# Fitting a minibinder to a PadR family regulator

The binder covers a largely helical surface of a bacterial PadR family transcriptional regulator, where aromatic and aliphatic side chains lie among polar ones. The binder is an 80-residue minibinder that meets this surface mainly with its first two helices.

Target sequence: YVIGSDAIRGYNDTFILSILQSGASYGYAISKRIREISNEQYSIKETTLYSAFTRLEKNGYIESFPGEVTHGKKRTYYQITH

Starting binder: NPNIKNLKKLEDMVDEIDDIIALKILAQLIKQLIKEEAKKGDEESKIKIRALKKIYKKLKEKIKELERKEEEKEEEEEEQ

Predicted complex (target, then binder):
């Protein structure tokens, strides 16, 4: 019985929304948090993560904004809508 | 209230999660949110904490139900 299969694809929205309740974050940080809380038993795929961002933003639950450049890369931040 | 909209989304999604490990991950995330919100102490935080506790209780109840079901399945496999 292995977590991380397609069977939990819909659950990723709940993880993302829960993490963003604490404040704005970006894709890598969100992915890292999920791995940490699951004791590395679950790692969300990048494509799955950004698909969920698109869906949640389209439905009005989160919004994106550009963040500061870190390590030579500009990061897109997401936050809960108000 | 946009914060209430997001919490209602989370509550509704619990009904659709049948994976015990996914439910436990969400329960840990909700527990952490309750701790963080309790530090704020304002009126909006109290309302948010009540909604979060409702979600946490629902998660714990569903985890218990699924764990009982898993135990029944293991007993059946041992008998076969």
């Amino acid at each position: 019985y292995v977590i991380g299969s397609d069977a939990i694809r819909g659950y990723n929205d709940t993880f993302i929304l829960s993490i963003l309740q604490s404040g704005a974050s970006y894709g890598y940080a969100i992915s890292k948090r999920i791995r940490e809380i699951s004791n590395e038993q679950y790692s969300i795929k990048e494509t799955t993560l950004y698909s969920a961002f698109t869906r949640l933003e389209k439905n009005g639950y989160i919004e994106s904004f550009p963040g500061e450049v870190t390590h030579g890369k500009k990061r897109t931040y997401y936050q809960i809508t108000h | 209230n946009p914060n209430i909209k997001n919490l209602k989304k989370l509550e509704d999604m619990v009904d659709e999660i049948d994976d015990i490990i996914a439910l436990k991950i969400l329960a840990q995330l909700i527990k952490q949110l309750i701790k963080e919100e309790a530090k704020k102490g304002d009126e909006e935080s109290k309302i948010k904490i009540r909604a979060l506790k409702k979600i946490y209780k629902k998660l714990k109840e569903k985890i218990k139900e699924l764990e009982r079901k898993e135990e029944e399945k293991e007993e059946e496999e041992e008998e076969q």

Nothing here is tested in a laboratory: all structures and effects on binding are computed. Each candidate is made from, and compared with, the best design so far, called the baseline. Replacements are always in the binder.

## Helix 2

Is predicted binding stronger or weaker with serine in place of Ala22?

Result: Much weaker. Ala22 rests against the target's Tyr11, whereas the serine candidate has no reliable modelled position on the target. A hydroxyl probably suits this aromatic neighbourhood less than a plain methyl does.

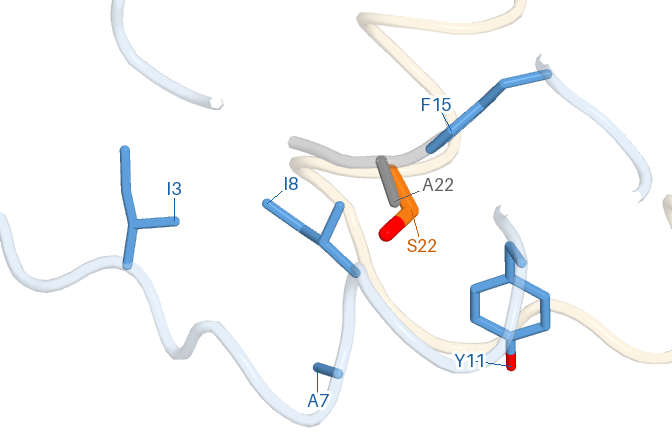
Serine (orange) in place of Ala22 (gray), with target residues in blue, including Tyr11 and Phe15. Throughout, dashed lines are the polar contacts of just the one model drawn; the text goes by what most predictions agree on, which may be fewer bonds.

Does lysine in place of Leu29 strengthen the binder's modelled hold?

Result: No, predicted binding gets far weaker. Leu29 lies against the target's Phe15, Ser18 and Ile37, and with lysine no convincing complex emerges. Burying a charge in this mostly oily patch is likely costly.

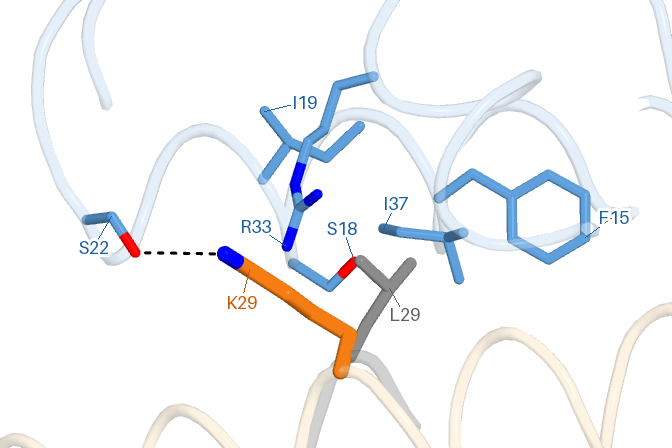
Lysine in place of Leu29, with target Phe15, Ser18 and Ile37.

How is predicted binding affected by lysine in place of Gln32?

Result: Negatively. Gln32 only grazes the target's Arg33, and the candidate cannot be placed with confidence. Repulsion between two positive side chains is a plausible cause.

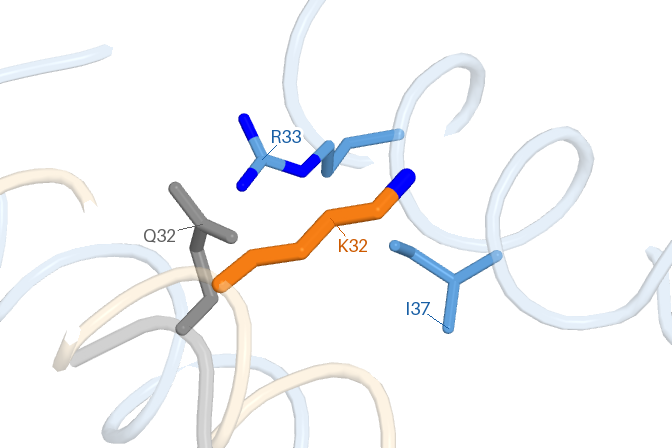
Lysine in place of Gln32, with target Arg33 and Ile37.

Is lysine in place of Gln28 enhancing, neutral or detrimental for computed affinity?

Result: Strongly enhancing, and this candidate becomes the baseline. Lysine keeps glutamine's contact with the target's Ile37 and adds a hydrogen bond to its backbone, while binder Leu29 gains contact with target Arg33. Backbone carbonyls near a helix end often welcome a positive donor, which may explain the gain.

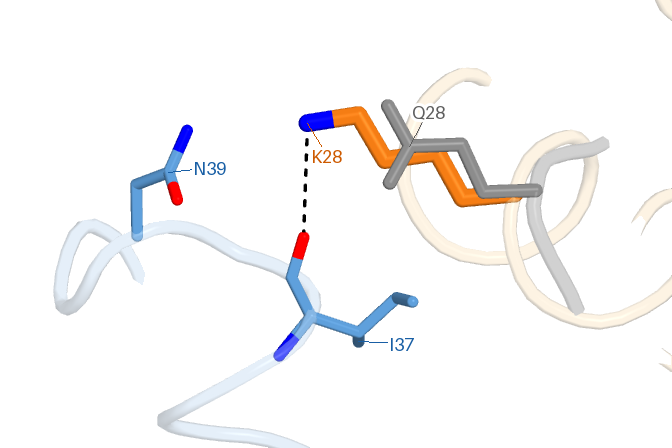
Lysine in place of Gln28, with target Ile37 and Asn39.

## The amino-terminal end and the interface rim

Is modelled binding stronger or weaker with lysine in place of Asn3, arginine in place of Lys5, and glutamate in place of both Asp18 and Gln32?

Result: Stronger, and all four replacements enter the baseline. Position 3 loses faint contacts with target Gln21 and Ile80, Arg5 newly brushes target His82, and position 18 still has no lasting partner. Glu32 merely skims target Arg33, to which the baseline's glutamine hydrogen-bonds. Elsewhere, binder Met13 gains target Asp13, while binder Leu29 and Lys48 lose target Arg33 and Gln21, respectively. These mixed changes neither explain the gain nor single out a replacement.

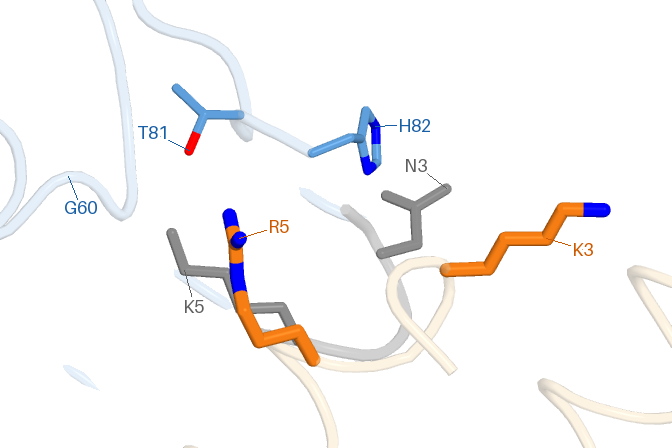
Lysine in place of Asn3 and arginine in place of Lys5, with target Gly60, Thr81 and His82.

Does tryptophan in place of Lys28 tighten the predicted grip?

Result: No, it loosens greatly. Lys28 hydrogen-bonds to the backbone of target Ile37, while the tryptophan candidate finds no dependable fit. A bulky, uncharged ring probably cannot reproduce that interaction.

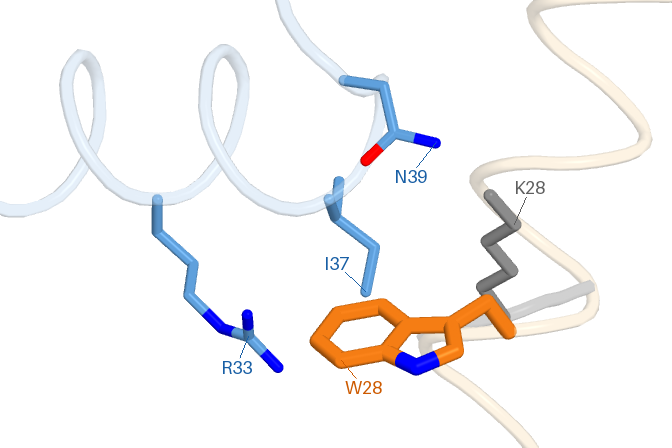
Tryptophan in place of Lys28, with target Arg33, Ile37 and Asn39.

How does computed binding respond to valine in place of Asn6?

Result: Positively, so Val6 joins the baseline. Asn6 touches target Ile80 and hydrogen-bonds to the backbone of target Thr81. Valine nestles against the target's Leu17 and Ile80, while binder Arg5 now bonds to that threonine's backbone and side chain. A nonpolar residue seems the better match for two aliphatic neighbours.

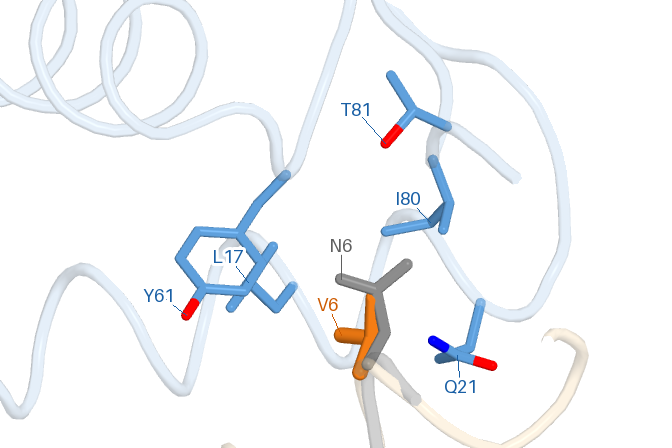
Valine in place of Asn6, with target Leu17, Ile80 and Thr81.

## Helix 2 and the loop before it

Consider aspartate in place of Glu16, isoleucine in place of Leu29, valine in place of Ile30 and methionine in place of Glu36. Is the set enhancing, neutral or detrimental for predicted affinity?

Result: Highly detrimental. Position 16 stays free of steady contact, Ile29 loses leucine's reach to target Ile19, and Val30 gives up a light touch on target Ser18. Met36 meets target Ser22 without glutamate's hydrogen bond. Poorer packing and the lost bond may both contribute.

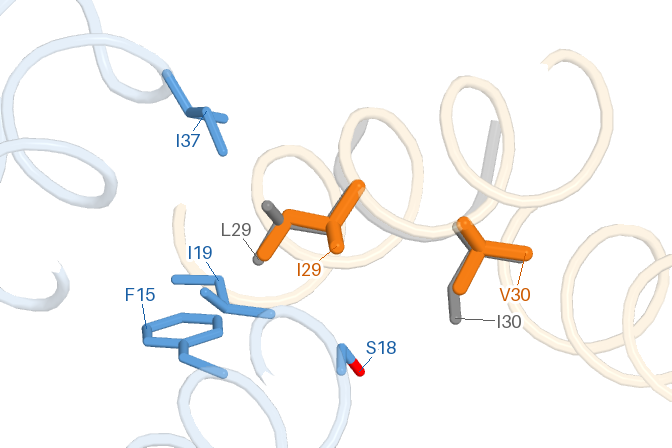
Isoleucine in place of Leu29 and valine in place of Ile30, with target Phe15, Ser18, Ile19 and Ile37.

Which word fits predicted binding with tyrosine in place of Ile17, stronger or weaker?

Result: Weaker, by a wide margin. Both loop residues lean on target Tyr11, so that contact alone does not explain it. Binder Pro2 and Lys3 gain contacts, but Arg5 loses its bond to the target's Thr81 backbone and Met13 loses target Asp13. The larger ring may shift the binder's seating.

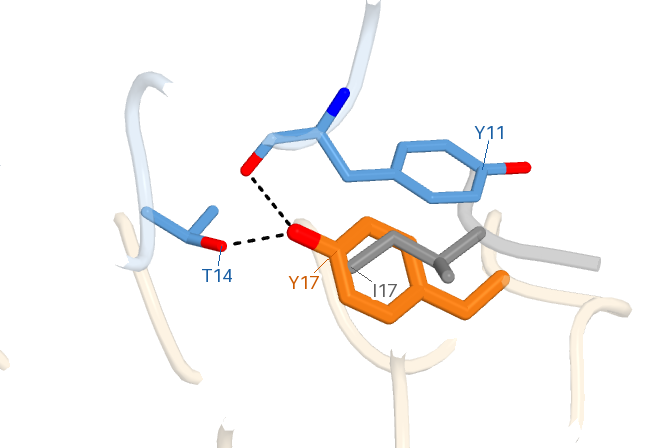
Tyrosine in place of Ile17, with target Tyr11 and Thr14.

Does phenylalanine in place of Ile21 strengthen the modelled hold?

Result: No, it stays roughly where it is, and the baseline keeps isoleucine. Ile21 has no regular partner, whereas phenylalanine reaches the target's Tyr1, Ser38 and Gln41. Extra contact need not improve a prediction.

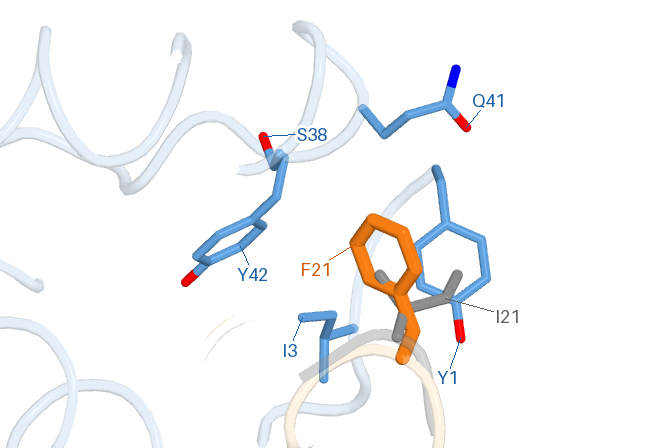
Phenylalanine in place of Ile21, with target Tyr1, Ser38 and Gln41.

How is expected binding affected by threonine in place of Ala22?

Result: Negatively. Threonine keeps alanine's contact with target Tyr11 and adds target Phe15. As with serine, a hydroxyl among these rings is the likely liability, perhaps partly offset here by the extra methyl.

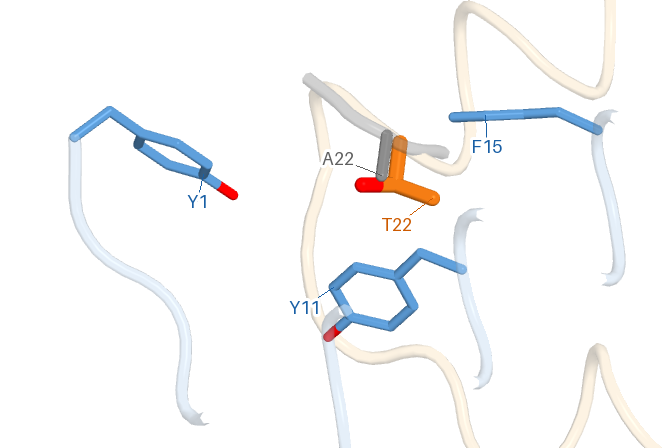
Threonine in place of Ala22, with target Tyr1, Tyr11 and Phe15.

Take phenylalanine in place of Leu26, serine in place of Lys28, alanine in place of Leu29 and arginine in place of Glu36. Is their effect on computed affinity enhancing, neutral or detrimental?

Result: Severely detrimental, with no trustworthy bound arrangement. In the baseline, both leucines touch target Phe15, Lys28 bonds to the target's Ile37 backbone, and Glu36 bonds to target Ser22. Packing and hydrogen bonds probably suffer together, so blame cannot be assigned to one replacement.

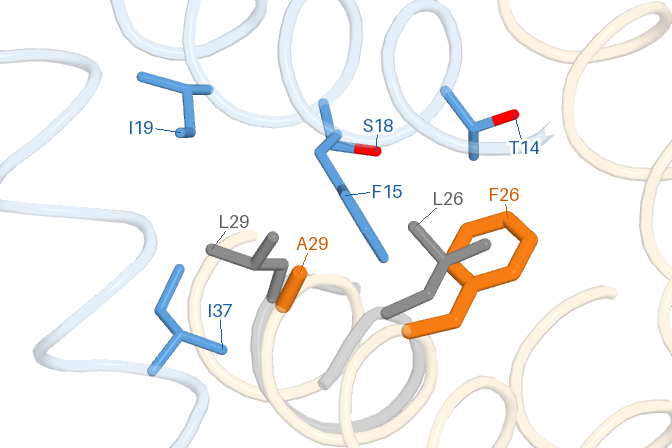
Alanine in place of Leu29 and phenylalanine in place of Leu26, with target Thr14, Phe15 and Ile37.

## Across both helices

Does modelled binding come out stronger or weaker with lysine in place of Leu10?

Result: Far weaker. Leu10, on helix 1, covers the target's Thr14 and Leu17, and the lysine candidate's placement is uncertain. The charge would presumably have to shed water without gaining a partner.

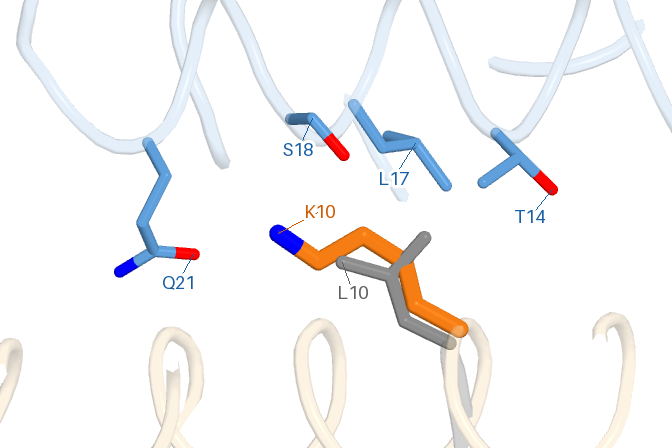
Lysine in place of Leu10, with target Thr14 and Leu17.

Does arginine in place of Lys28 improve the predicted hold?

Result: No, it is about equal, and lysine stays. Arginine preserves both the contact with target Ile37 and the bond to its backbone, suggesting that either long, positive donor serves.

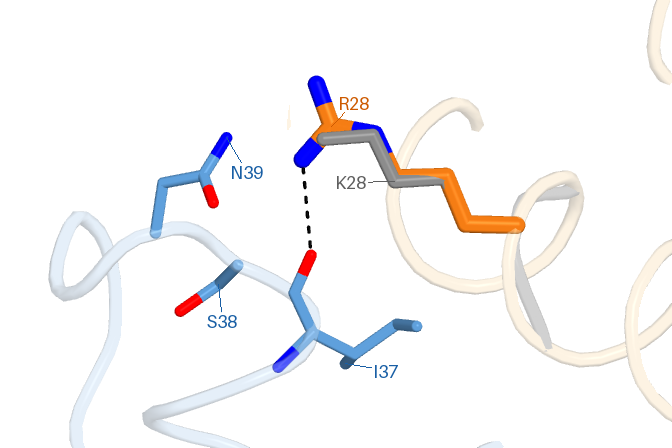
Arginine in place of Lys28, with target Ile37, Ser38 and Asn39.

How is computed binding affected by aspartate in place of Glu16 alone?

Result: It isn't, really, and Glu16 remains. Neither side chain engages the target consistently from this helix 1 site. The earlier loss in a set containing this replacement therefore probably involves the other three.

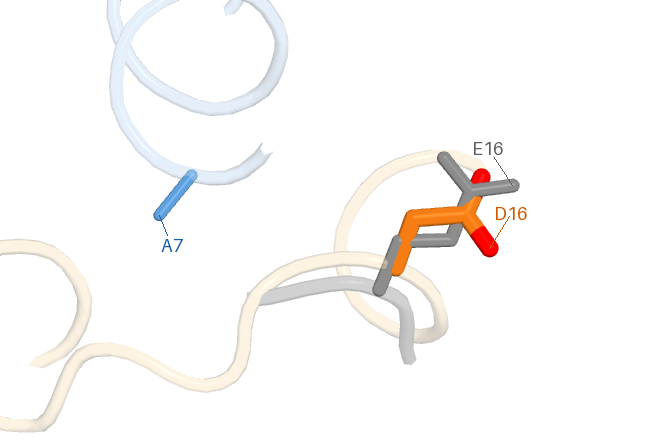
Aspartate in place of Glu16, with target Ala7.

Would you class glutamine in place of Arg5 as enhancing, neutral or detrimental for predicted affinity?

Result: Neutral, so the baseline stands. Arginine's hydrogen bonds to target Thr81 disappear, as does binder Met13's contact with target Asp13. Binder Pro2 meets target His82 and binder Lys3 bonds to target Gln21, which may compensate.

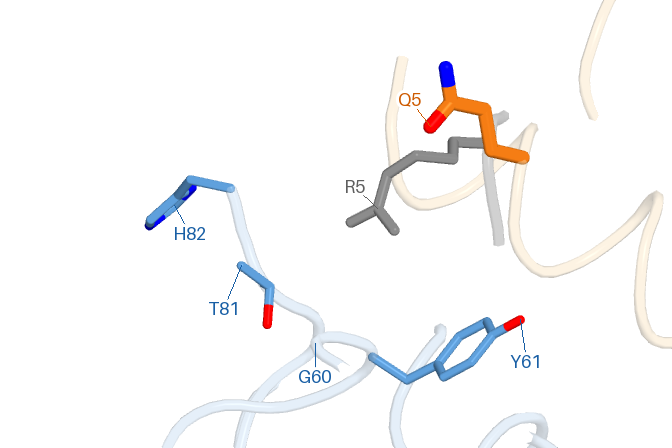
Glutamine in place of Arg5, with target Tyr61, Thr81 and His82.

Is expected binding stronger or weaker with lysine in place of Leu10, tryptophan in place of Lys28, and phenylalanine in place of both Leu26 and Leu29?

Result: Much weaker, and no credible complex forms in the model. The original residues cover the target's Thr14, Phe15, Leu17 and Ile37, among others. Lys10 and Trp28 each do heavy damage alone, so the phenylalanines cannot be judged.

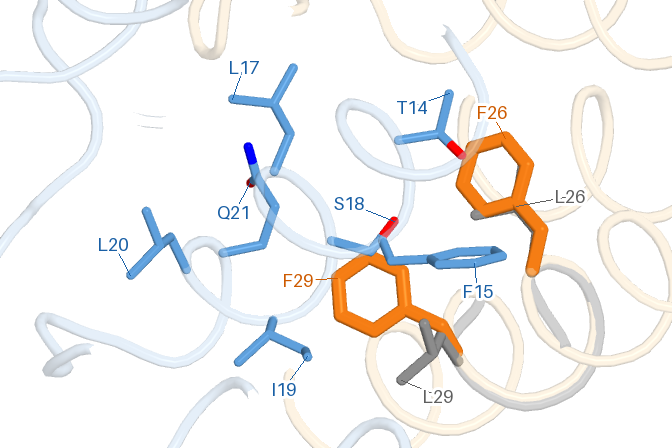
Phenylalanine in place of Leu26 and Leu29, with target Thr14, Phe15 and Ser18.

Does the modelled hold strengthen with glutamate in place of both Lys3 and Ile17, lysine in place of Leu29 and valine in place of Leu33?

Result: No, it weakens sharply, leaving the binder's position unresolved. In the baseline, Lys3 has no stable partner, Ile17 touches target Tyr11, Leu29 fills the patch by target Phe15, and Leu33 meets target Ser18 and Gln21. Lys29, harmful alone earlier, may suffice to explain the loss.

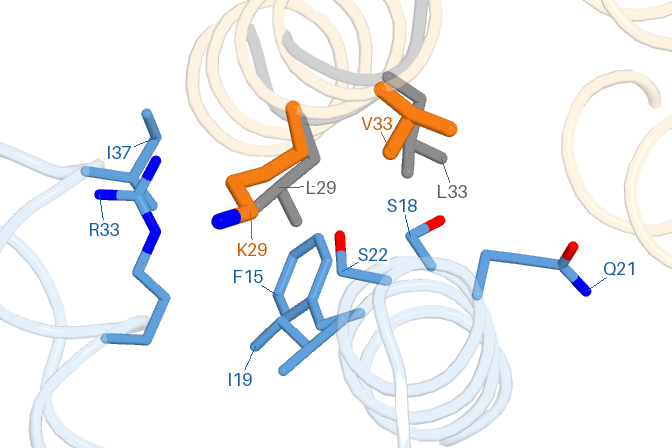
Lysine in place of Leu29 and valine in place of Leu33, with target Phe15, Ser18 and Gln21.

How does predicted binding respond to glutamate in place of Met13?

Result: Very negatively. From helix 1, methionine touches target Asp13 and Thr14; glutamate keeps only the threonine. Binder Leu26 loses target Phe15 and binder Arg5 loses its bond to the target's Thr81 backbone, although binder Pro2 and Lys3 gain contacts. Repulsion from the target's aspartate may unsettle the interface.

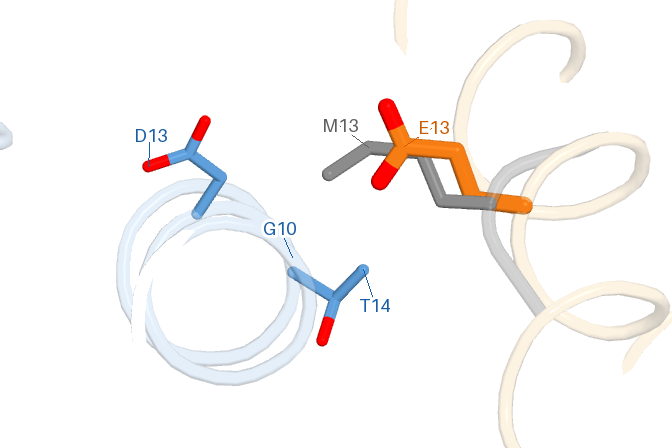
Glutamate in place of Met13, with target Gly10, Asp13 and Thr14.

## The whole interface

The best design overall is the baseline established with Val6. It also carries Lys3, Arg5, Glu18, Lys28 and Glu32, has a confidently modelled interface, and is predicted to bind far better than the start.

Final binder: NPKIRVLKKLEDMVDEIEDIIALKILAKLIKELIKEEAKKGDEESKIKIRALKKIYKKLKEKIKELERKEEEKEEEEEEQ

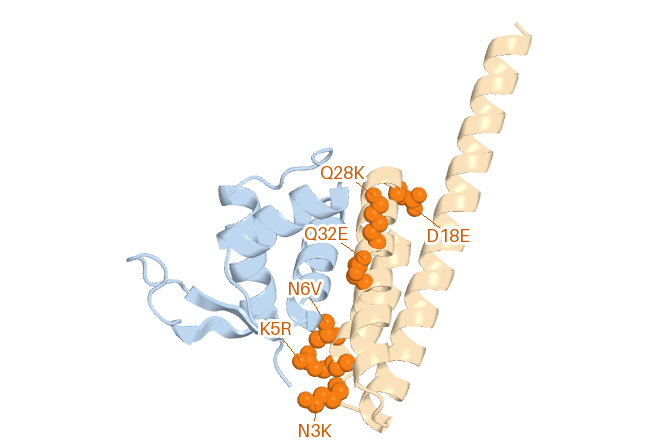
The final complex, with the target pale blue, the binder pale orange and side chains that differ from the start as orange spheres.

The predictions favor a nonpolar binder face over the target's Tyr11, Thr14, Phe15 and Leu17. In the binder, that means valine at 6, leucine at 10 and 29, methionine at 13, isoleucine at 17 and alanine at 22. Binder Ile25, Leu26 and Leu33 extend this face and Glu36 bonds to target Ser22, though none is varied alone. At the rim, the predictions favor lysine or arginine at binder position 28, reaching the backbone of target Ile37.

They disfavor a positive charge at binder positions 10, 29 and 32, a negative one at 13, a hydroxyl at 22, and large rings at 17 and 28. Binder positions 5, 16 and 21 appear more tolerant, each accepting a single replacement with little predicted change.